The target is the putative 8-oxo-dGTP diphosphatase YtkD from Jeotgalicoccus, or possibly one domain of it.

Target sequence: MKTFTDFEGRRVTLENSYVENTKHVLIIPKFNGQFLLTKHKERGVEFPGGKVDEGESLVEGAQRELYEETGGLVGNLHFVGTYTVHDDEETFSKAAFCCNIERLDELKHYYETHGPMLVDDIDDIADDDKSLLLKDDCIVYLYNEVRENGCQ

Starting binder sequence: MSLKEALKELRARIQDIFEELREFRKRRKKNGDGDGGDDKETRAAAKIWRAAMQANKAVDKALKKQ

Modelled complex:
Amino acid sequence: MKTFTDFEGRRVTLENSYVENTKHVLIIPKFNGQFLLTKHKERGVEFPGGKVDEGESLVEGAQRELYEETGGLVGNLHFVGTYTVHDDEETFSKAAFCCNIERLDELKHYYETHGPMLVDDIDDIADDDKSLLLKDDCIVYLYNEVRENGCQ
Amino acid sequence: MSLKEALKELRARIQDIFEELREFRKRRKKNGDGDGGDDKETRAAAKIWRAAMQANKAVDKALKKQ
Repeated sequence: MKTFTDFEGRRVTLENSYVENTKHVLIIPKFNGQFLLTKHKERGVEFPGGKVDEGESLVEGAQRELYEETGGLVGNLHFVGTYTVHDDEETFSKAAFCCNIERLDELKHYYETHGPMLVDDIDDIADDDKSLLLKDDCIVYLYNEVRENGCQ
Repeated sequence: MSLKEALKELRARIQDIFEELREFRKRRKKNGDGDGGDDKETRAAAKIWRAAMQANKAVDKALKKQ
């Protein structure tokens, strides 16, 4: 188990297992050797993710969020960890996955984003364009694990 | 129409299903519906998305053989 501190000073733990009652997902997707991100209109550039719907597994929610935000279609996701943000009033967890996207469709509308973005390295993204989430130490750690060890 | 062209048309129709489900979810989130009487619709949408993914996988596999 590794421990981090987020931008608000909250304790964050990362573990290699699923955590009970996890309702959110994060996806670190690759496509043709590049990393696929979203350009959120309000938050900036970040990895795709969101809340799972009723009747979905975490994997199914991750596949759906990835497609809905980027057009990335994937059959297999690989679990890379659960991170938990510990707050005095509310604790929440996100299940993180990586994948190699099989097909990238062009969507008609991107709604809350300006669409997908492919980079060789997140360090190629200007700091002013990065969301707070993309600068988060736990998320950067997970990204570096995927970058250095690959996604199987 | 050739089989390959028919399969590409099927893939386009499955993409239309993905787009319609995506728009349905966006409208539902905008209305703030999370609990209560609409959980059956959310579960139904998840089942339809699952089926569309399975169909898409089969079509993509068939296209690779063409």

All structures and binding effects here are computed estimates, and none has been tested by experiment.

## Mutant 1: F18Q

What happens when F18, in the binder's first helix, becomes glutamine?

Result: F18Q is predicted to weaken binding greatly. The phenylalanine rests against the target's Y67 and L73, and with glutamine the model cannot place the binder reliably. A polar amide is probably a poor substitute for an aromatic ring on this hydrophobic patch. The starting design remains the incumbent, the best so far.

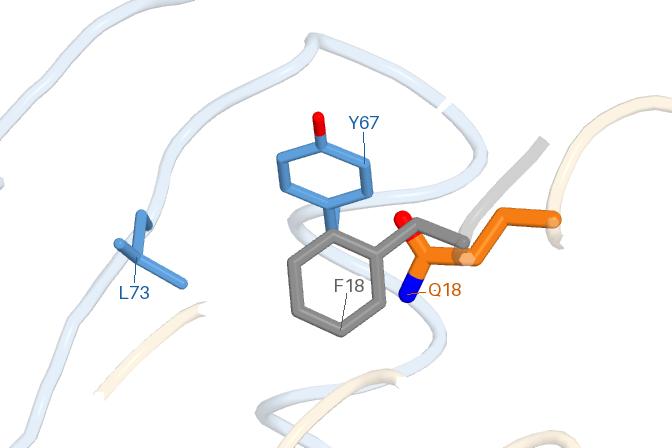
F18Q beside target Y67 and L73, with the old side chain in gray, the new one in orange and target residues in blue. In every panel, a dashed line is a polar contact in that particular model; some don't hold up in repeat predictions, and the text doesn't count them.

## Mutant 2: R28K

How does the binder respond to R28K, an exchange of positive side chains in its first helix?

Result: Predicted binding is essentially unchanged. Neither arginine nor lysine makes a lasting contact with the target, which may be why the choice matters little. Binder T42 loses touch with target E54 at no evident cost. The swap is not kept.

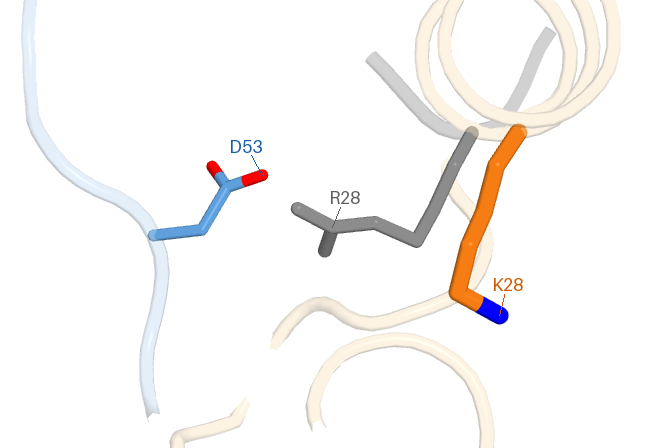
R28K shown with target D53.

## Mutant 3: M53V

What does M53V do in the binder's second helix?

Result: This mutant is predicted to bind worse and is set aside. Methionine reaches the target's L73, whereas valine has no stable partner, and binder T42 again loses target E54. Both side chains are hydrophobic, but the short, branched valine seems unable to span the gap.

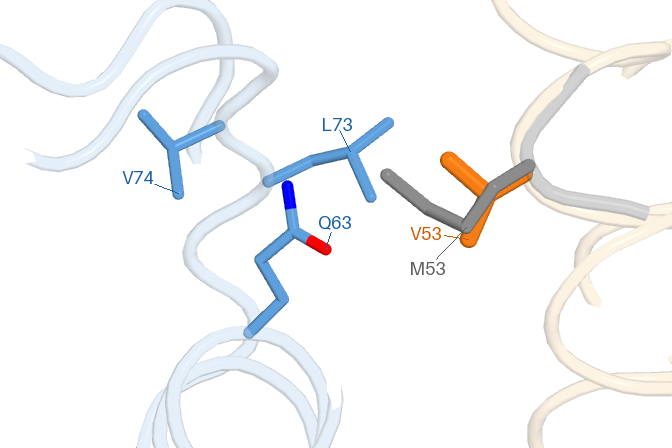
M53V with target Q63, L73 and V74.

## Mutant 4: R50F

How does phenylalanine fare in place of R50, in the binder's second helix?

Result: R50F brings a large predicted loss and is dropped. Arginine forms a salt bridge with target E60 and a hydrogen bond to the backbone of target G55. Phenylalanine can supply neither, which plausibly explains why the mutant has no dependable modeled position on the target.

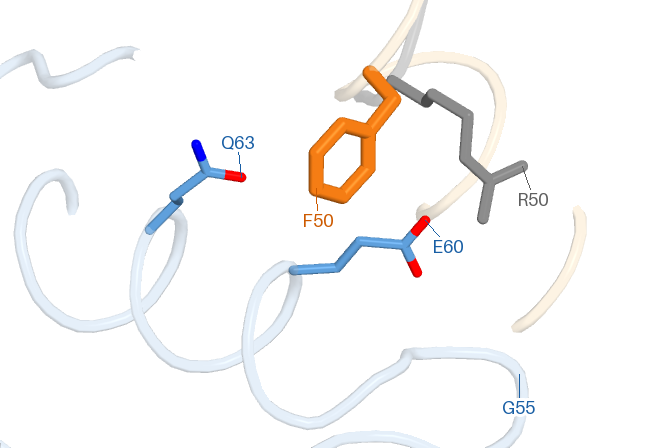
R50F near target G55, E60 and Q63.

## Mutant 5: N56K

What follows when N56K adds a positive charge to the binder's second helix?

Result: The mutant underperforms in silico, so the incumbent stays. Asparagine hydrogen-bonds to target R103, while lysine instead lies against target L73 and pairs with target E102. Binder Q15 gains hydrogen bonds to target Y67 and R103, and binder R22 meets Y67, but binder M53 loses L73. That loss, or a positive charge near R103, may outweigh the new contacts.

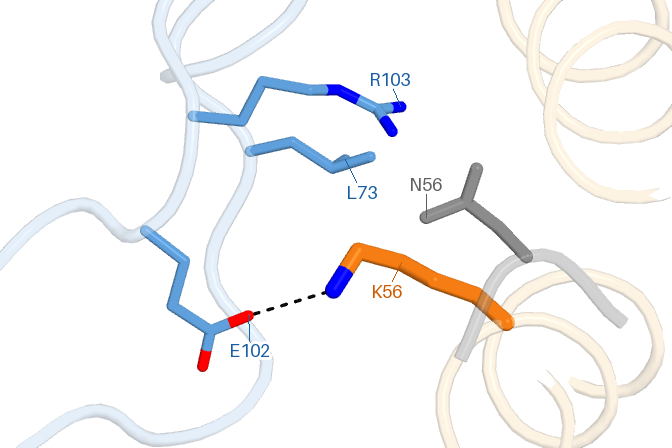
N56K among target L73, E102 and R103.

## Mutant 6: D60N

What is the effect of D60N, which turns an acid into an amide in the binder's second helix?

Result: By the model, this mutant is less likely to bind, and it is discarded. The aspartate's salt bridge with target R103 disappears, and asparagine only grazes target E102. Binder T42, M53 and N56 also lose contacts with target E54, L73 and R103, respectively. The negative charge may help seat the whole helix.

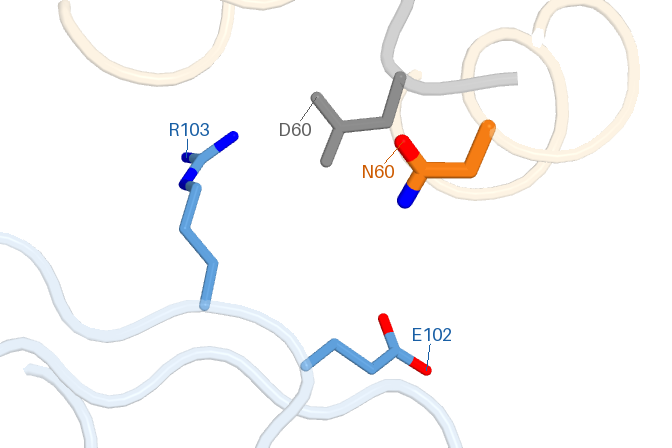
D60N with target E102 and R103.

## Mutant 7: T42S

What comes of removing a methyl group from the binder's second helix with T42S?

Result: The swap is about neutral in silico and is not adopted. Threonine touches the target's loop residues D53 and E54, while serine keeps only E54. Elsewhere, binder D16 pairs with target K108, binder A46 meets target G55, and binder R22 leaves target L107. The methyl group appears dispensable.

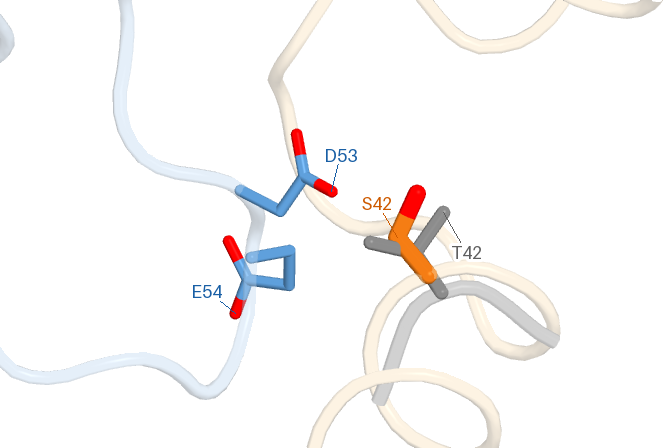
T42S beside target D53 and E54.

## Mutant 8: K26H

How does K26H, in the binder's first helix, compare with the incumbent?

Result: K26H is predicted to strengthen binding and becomes the new incumbent. Lysine lies against target Y111 and forms a salt bridge with target E112. Histidine gives up the bridge but keeps Y111, and binder R22 gains contact with target Y67. A compact aromatic ring may suit the tyrosine better than a flexible chain, and an exposed salt bridge often contributes little.

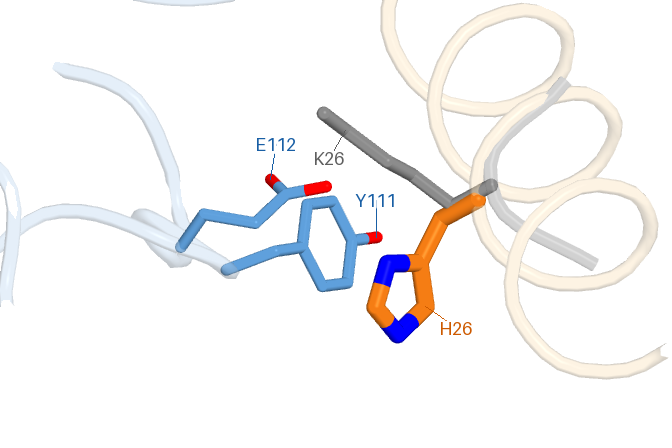
K26H with target Y111 and E112.

## Mutant 9: Q15A

With H26 in place, what does Q15A do in the binder's first helix?

Result: It is a predicted loss, so Q15 stays. Glutamine rests on target D105 and hydrogen-bonds to the backbone of target E106, whereas alanine merely brushes the target's Y67, R103 and D105. Binder E19 also loses its hydrogen bond to the backbone of target K108, and binder D60 ends up near the like-charged target E102. Glutamine's reach and polar tip probably help secure this target loop.

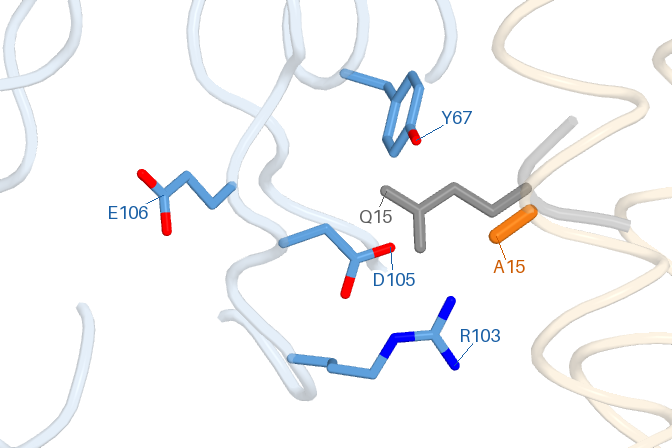
Q15A among target Y67, R103, D105 and E106.

## Mutant 10: E23A

What happens when E23, in the binder's first helix, is shortened to alanine?

Result: The model finds little difference in binding, and the incumbent stands. Glutamate hydrogen-bonds to target Y111, which alanine hardly reaches. The bond seems expendable, perhaps because water can satisfy the same polar groups.

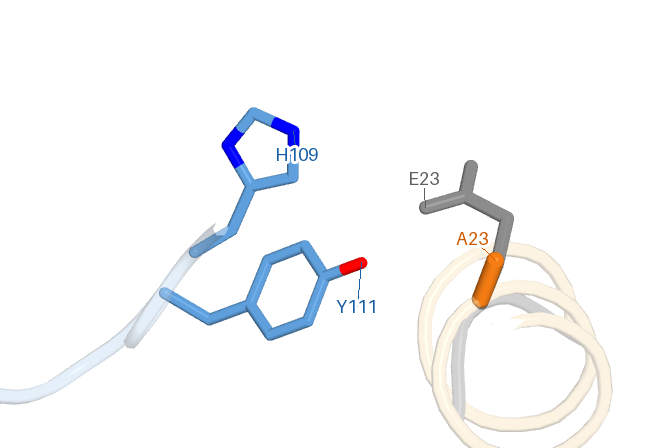
E23A near target H109 and Y111.

## Mutant 11: D60E

How does the binder fare with D60E, a longer acid in its second helix?

Result: D60E performs on a par with the incumbent in silico and is not kept. Glutamate preserves the salt bridge with target R103, although binder R22 loses target Y67 and binder E23 loses its hydrogen bond to target Y111. Taken with D60N, this suggests that charge matters more than length here.

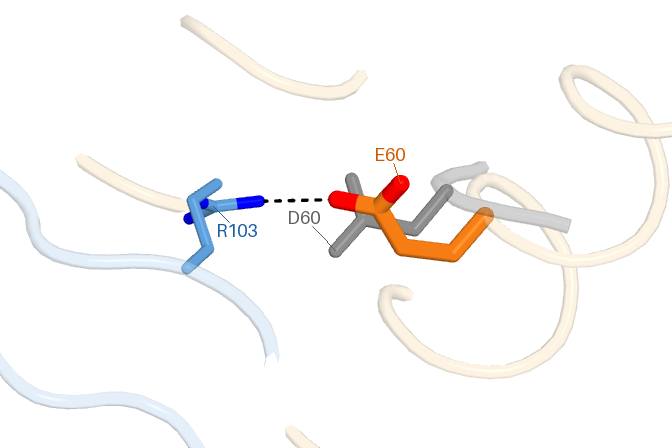
D60E with target R103.

## Mutant 12: E19D

What does a shorter acid, E19D, do in the binder's first helix?

Result: Predicted binding holds roughly level, and E19 is retained. Glutamate lies along target K108 and hydrogen-bonds to its backbone, while aspartate only skims target K108 and Y111. Binder W49 picks up target E68. Either the glutamate's contacts contribute little or this new one offsets them.

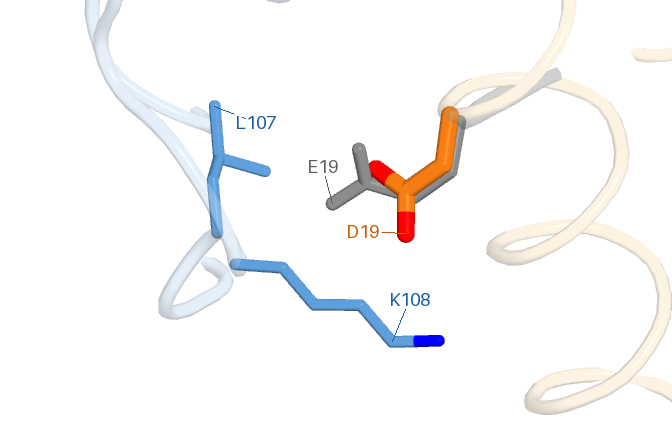
E19D beside target L107 and K108.

## Mutant 13: N56W

What is the effect of a bulky ring, N56W, in the binder's second helix?

Result: There is no clear predicted gain or loss, so the swap is passed over. In the incumbent, asparagine touches target L73 and hydrogen-bonds to target R103; tryptophan lies against L73 and target E102. Binder Q15 rearranges to touch L73 and hydrogen-bond to target R103 and D105, while binder R11 loses R103 and binder E19 loses its bond to target K108. These changes may roughly cancel.

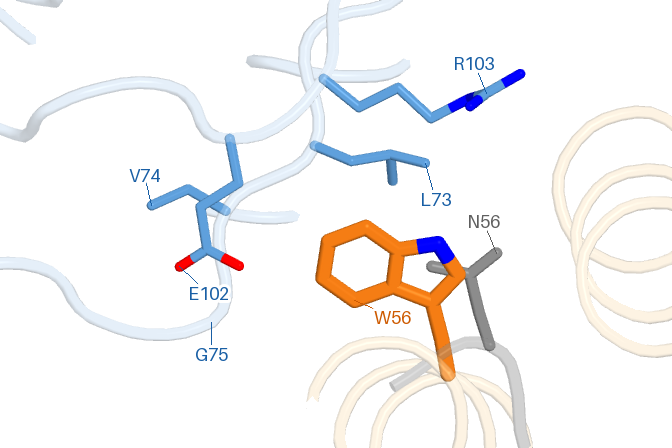
N56W among target L73, V74, G75, E102 and R103.

## Mutant 14: W49F

How does the smaller ring of W49F fare in the binder's second helix?

Result: W49F is predicted to weaken binding and is not carried forward. Tryptophan covers R64 and Y67 on the target's helix. Phenylalanine touches target Q63 and R64 but misses Y67, and added contact between binder R50 and target E60 does not make up the difference. Tryptophan's broad double ring probably fits this surface better.

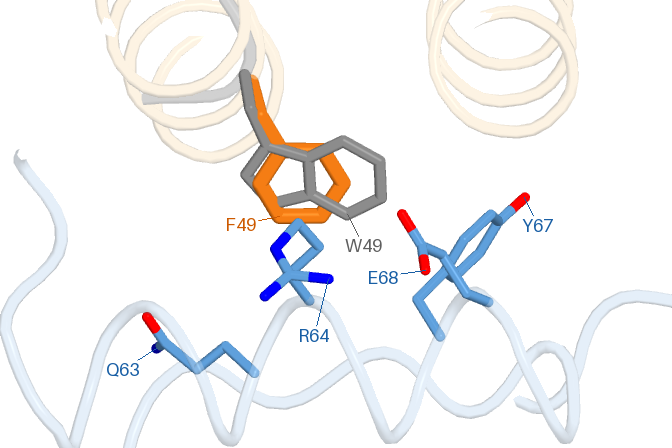
W49F with target Q63, R64, Y67 and E68.

## Mutant 15: W49Y

What about tyrosine at the same binder position, W49Y?

Result: The mutant is far less likely to bind, by the model, and W49 stays. No trustworthy arrangement of the complex emerges to compare with tryptophan's hold on target R64 and Y67. This again suggests that a single ring is not enough, though the contacts do not explain why tyrosine fares worse than phenylalanine.

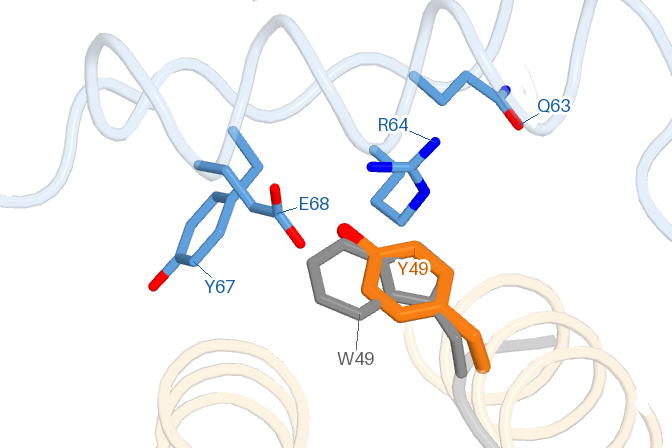
W49Y with target Q63, R64, Y67 and E68.

## Mutant 16: N56A

What happens when N56, in the binder's second helix, becomes alanine?

Result: N56A outperforms the incumbent in silico and replaces it, with H26 retained. Alanine gives up the hydrogen bond to target R103 and only lightly touches target L73. Meanwhile, binder R11 forms a salt bridge with target D105, binder E19 meets target L107, and binder M53 reaches target Q63. A small, helix-favoring residue may let its neighbors settle. Size alone is not the explanation, since tryptophan is tolerated where lysine is not.

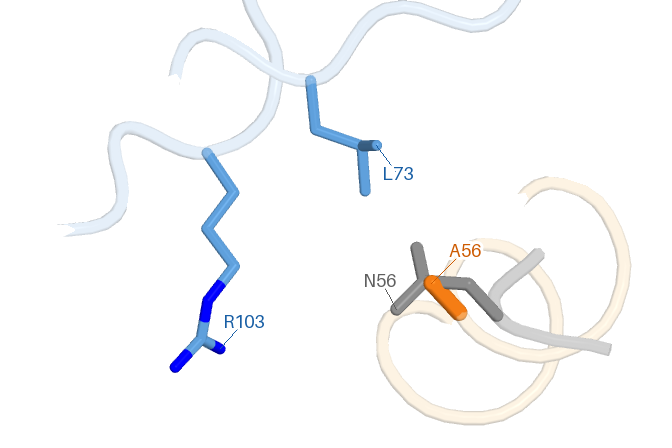
N56A near target L73 and R103.

## Mutant 17: R22I

How does R22I, a change from charged to hydrophobic in the binder's first helix, affect the design?

Result: The mutant is predicted to bind better and becomes the incumbent, carrying H26 and A56 along. Arginine touches the target's Y67, E68, L107 and Y111 and hydrogen-bonds to the backbones of target E68 and H109. Isoleucine gives up those bonds and L107 but still nestles against Y67, E68 and Y111. Binder R25 gains packing with target D53, while binder E23 loses its bond to Y111 and binder M53 leaves target Q63. The tyrosines may prefer a compact hydrocarbon to a flexible, charged chain.

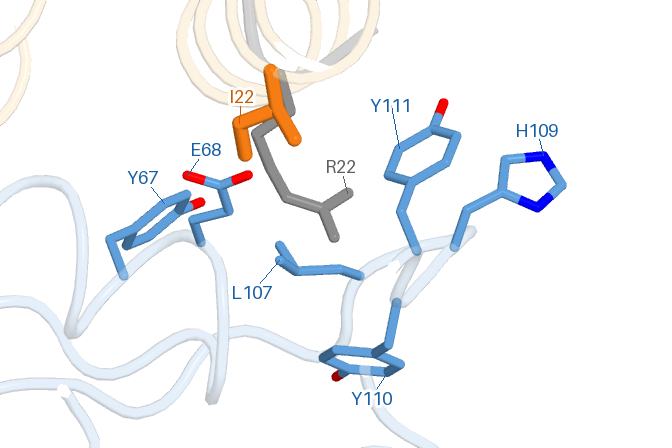
R22I among target Y67, E68, L107, H109, Y110 and Y111.

## Mutant 18: Q15W

What does tryptophan do in place of Q15, in the binder's first helix?

Result: Q15W underperforms by a wide margin in silico, leaving the incumbent in place. Tryptophan keeps contact with target D105, touches target K108 and hydrogen-bonds to target Y67. However, glutamine's bond to the backbone of target E106 is gone, as is the salt bridge between binder R11 and D105. Alanine also loses the E106 bond, so it may be important, and tryptophan's bulk could add to the cost.

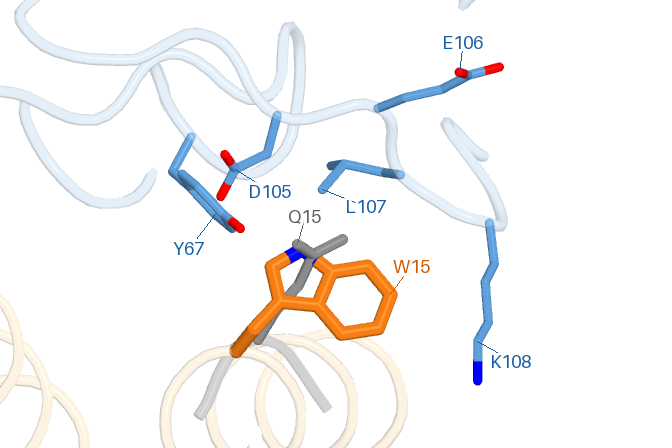
Q15W among target Y67, D105, E106, L107 and K108.

## What the target wants

The best design combines K26H, N56A and R22I and is predicted to bind far better than the starting one.

Final binder sequence: MSLKEALKELRARIQDIFEELIEFRHRRKKNGDGDGGDDKETRAAAKIWRAAMQAAKAVDKALKKQ

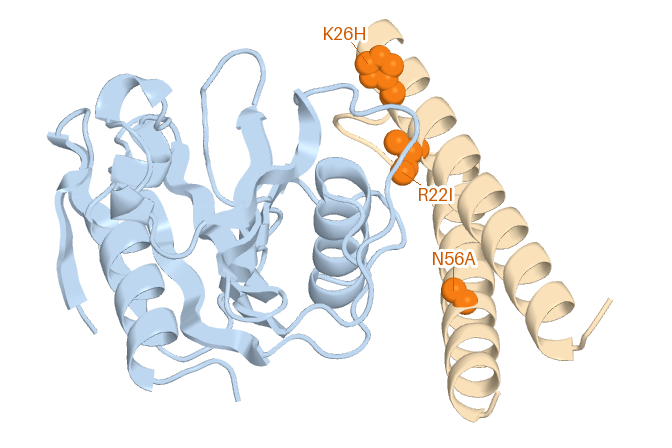
The whole final complex, with the target in pale blue, the binder in pale orange and the side chains that differ from the start as orange spheres.

The predictions favor hydrophobic and aromatic side chains over the target's Y67, L73 and Y111. On the binder, that means phenylalanine at 18, isoleucine at 22, histidine at 26, the broad tryptophan ring at 49 and the long methionine at 53. Alanine does best among the residues tried at 56, despite making little contact itself.

Around this patch, the model favors specific polar partners: binder R50 for target E60 and the G55 backbone, an acid at binder position 60 for target R103, and binder Q15 for the backbone of target E106. Binder R11 and R25 also form salt bridges with acidic target residues, but neither is varied here. Binder positions 19, 23, 28 and 42 tolerate the swaps tried.

The predictions argue against glutamine at binder position 18, single rings at 49, phenylalanine at 50, valine at 53, lysine at 56, a neutral amide at 60, and alanine or tryptophan at 15. They also caution against prizing every hydrogen bond or salt bridge, since each retained swap gives up a polar contact and still yields a predicted gain.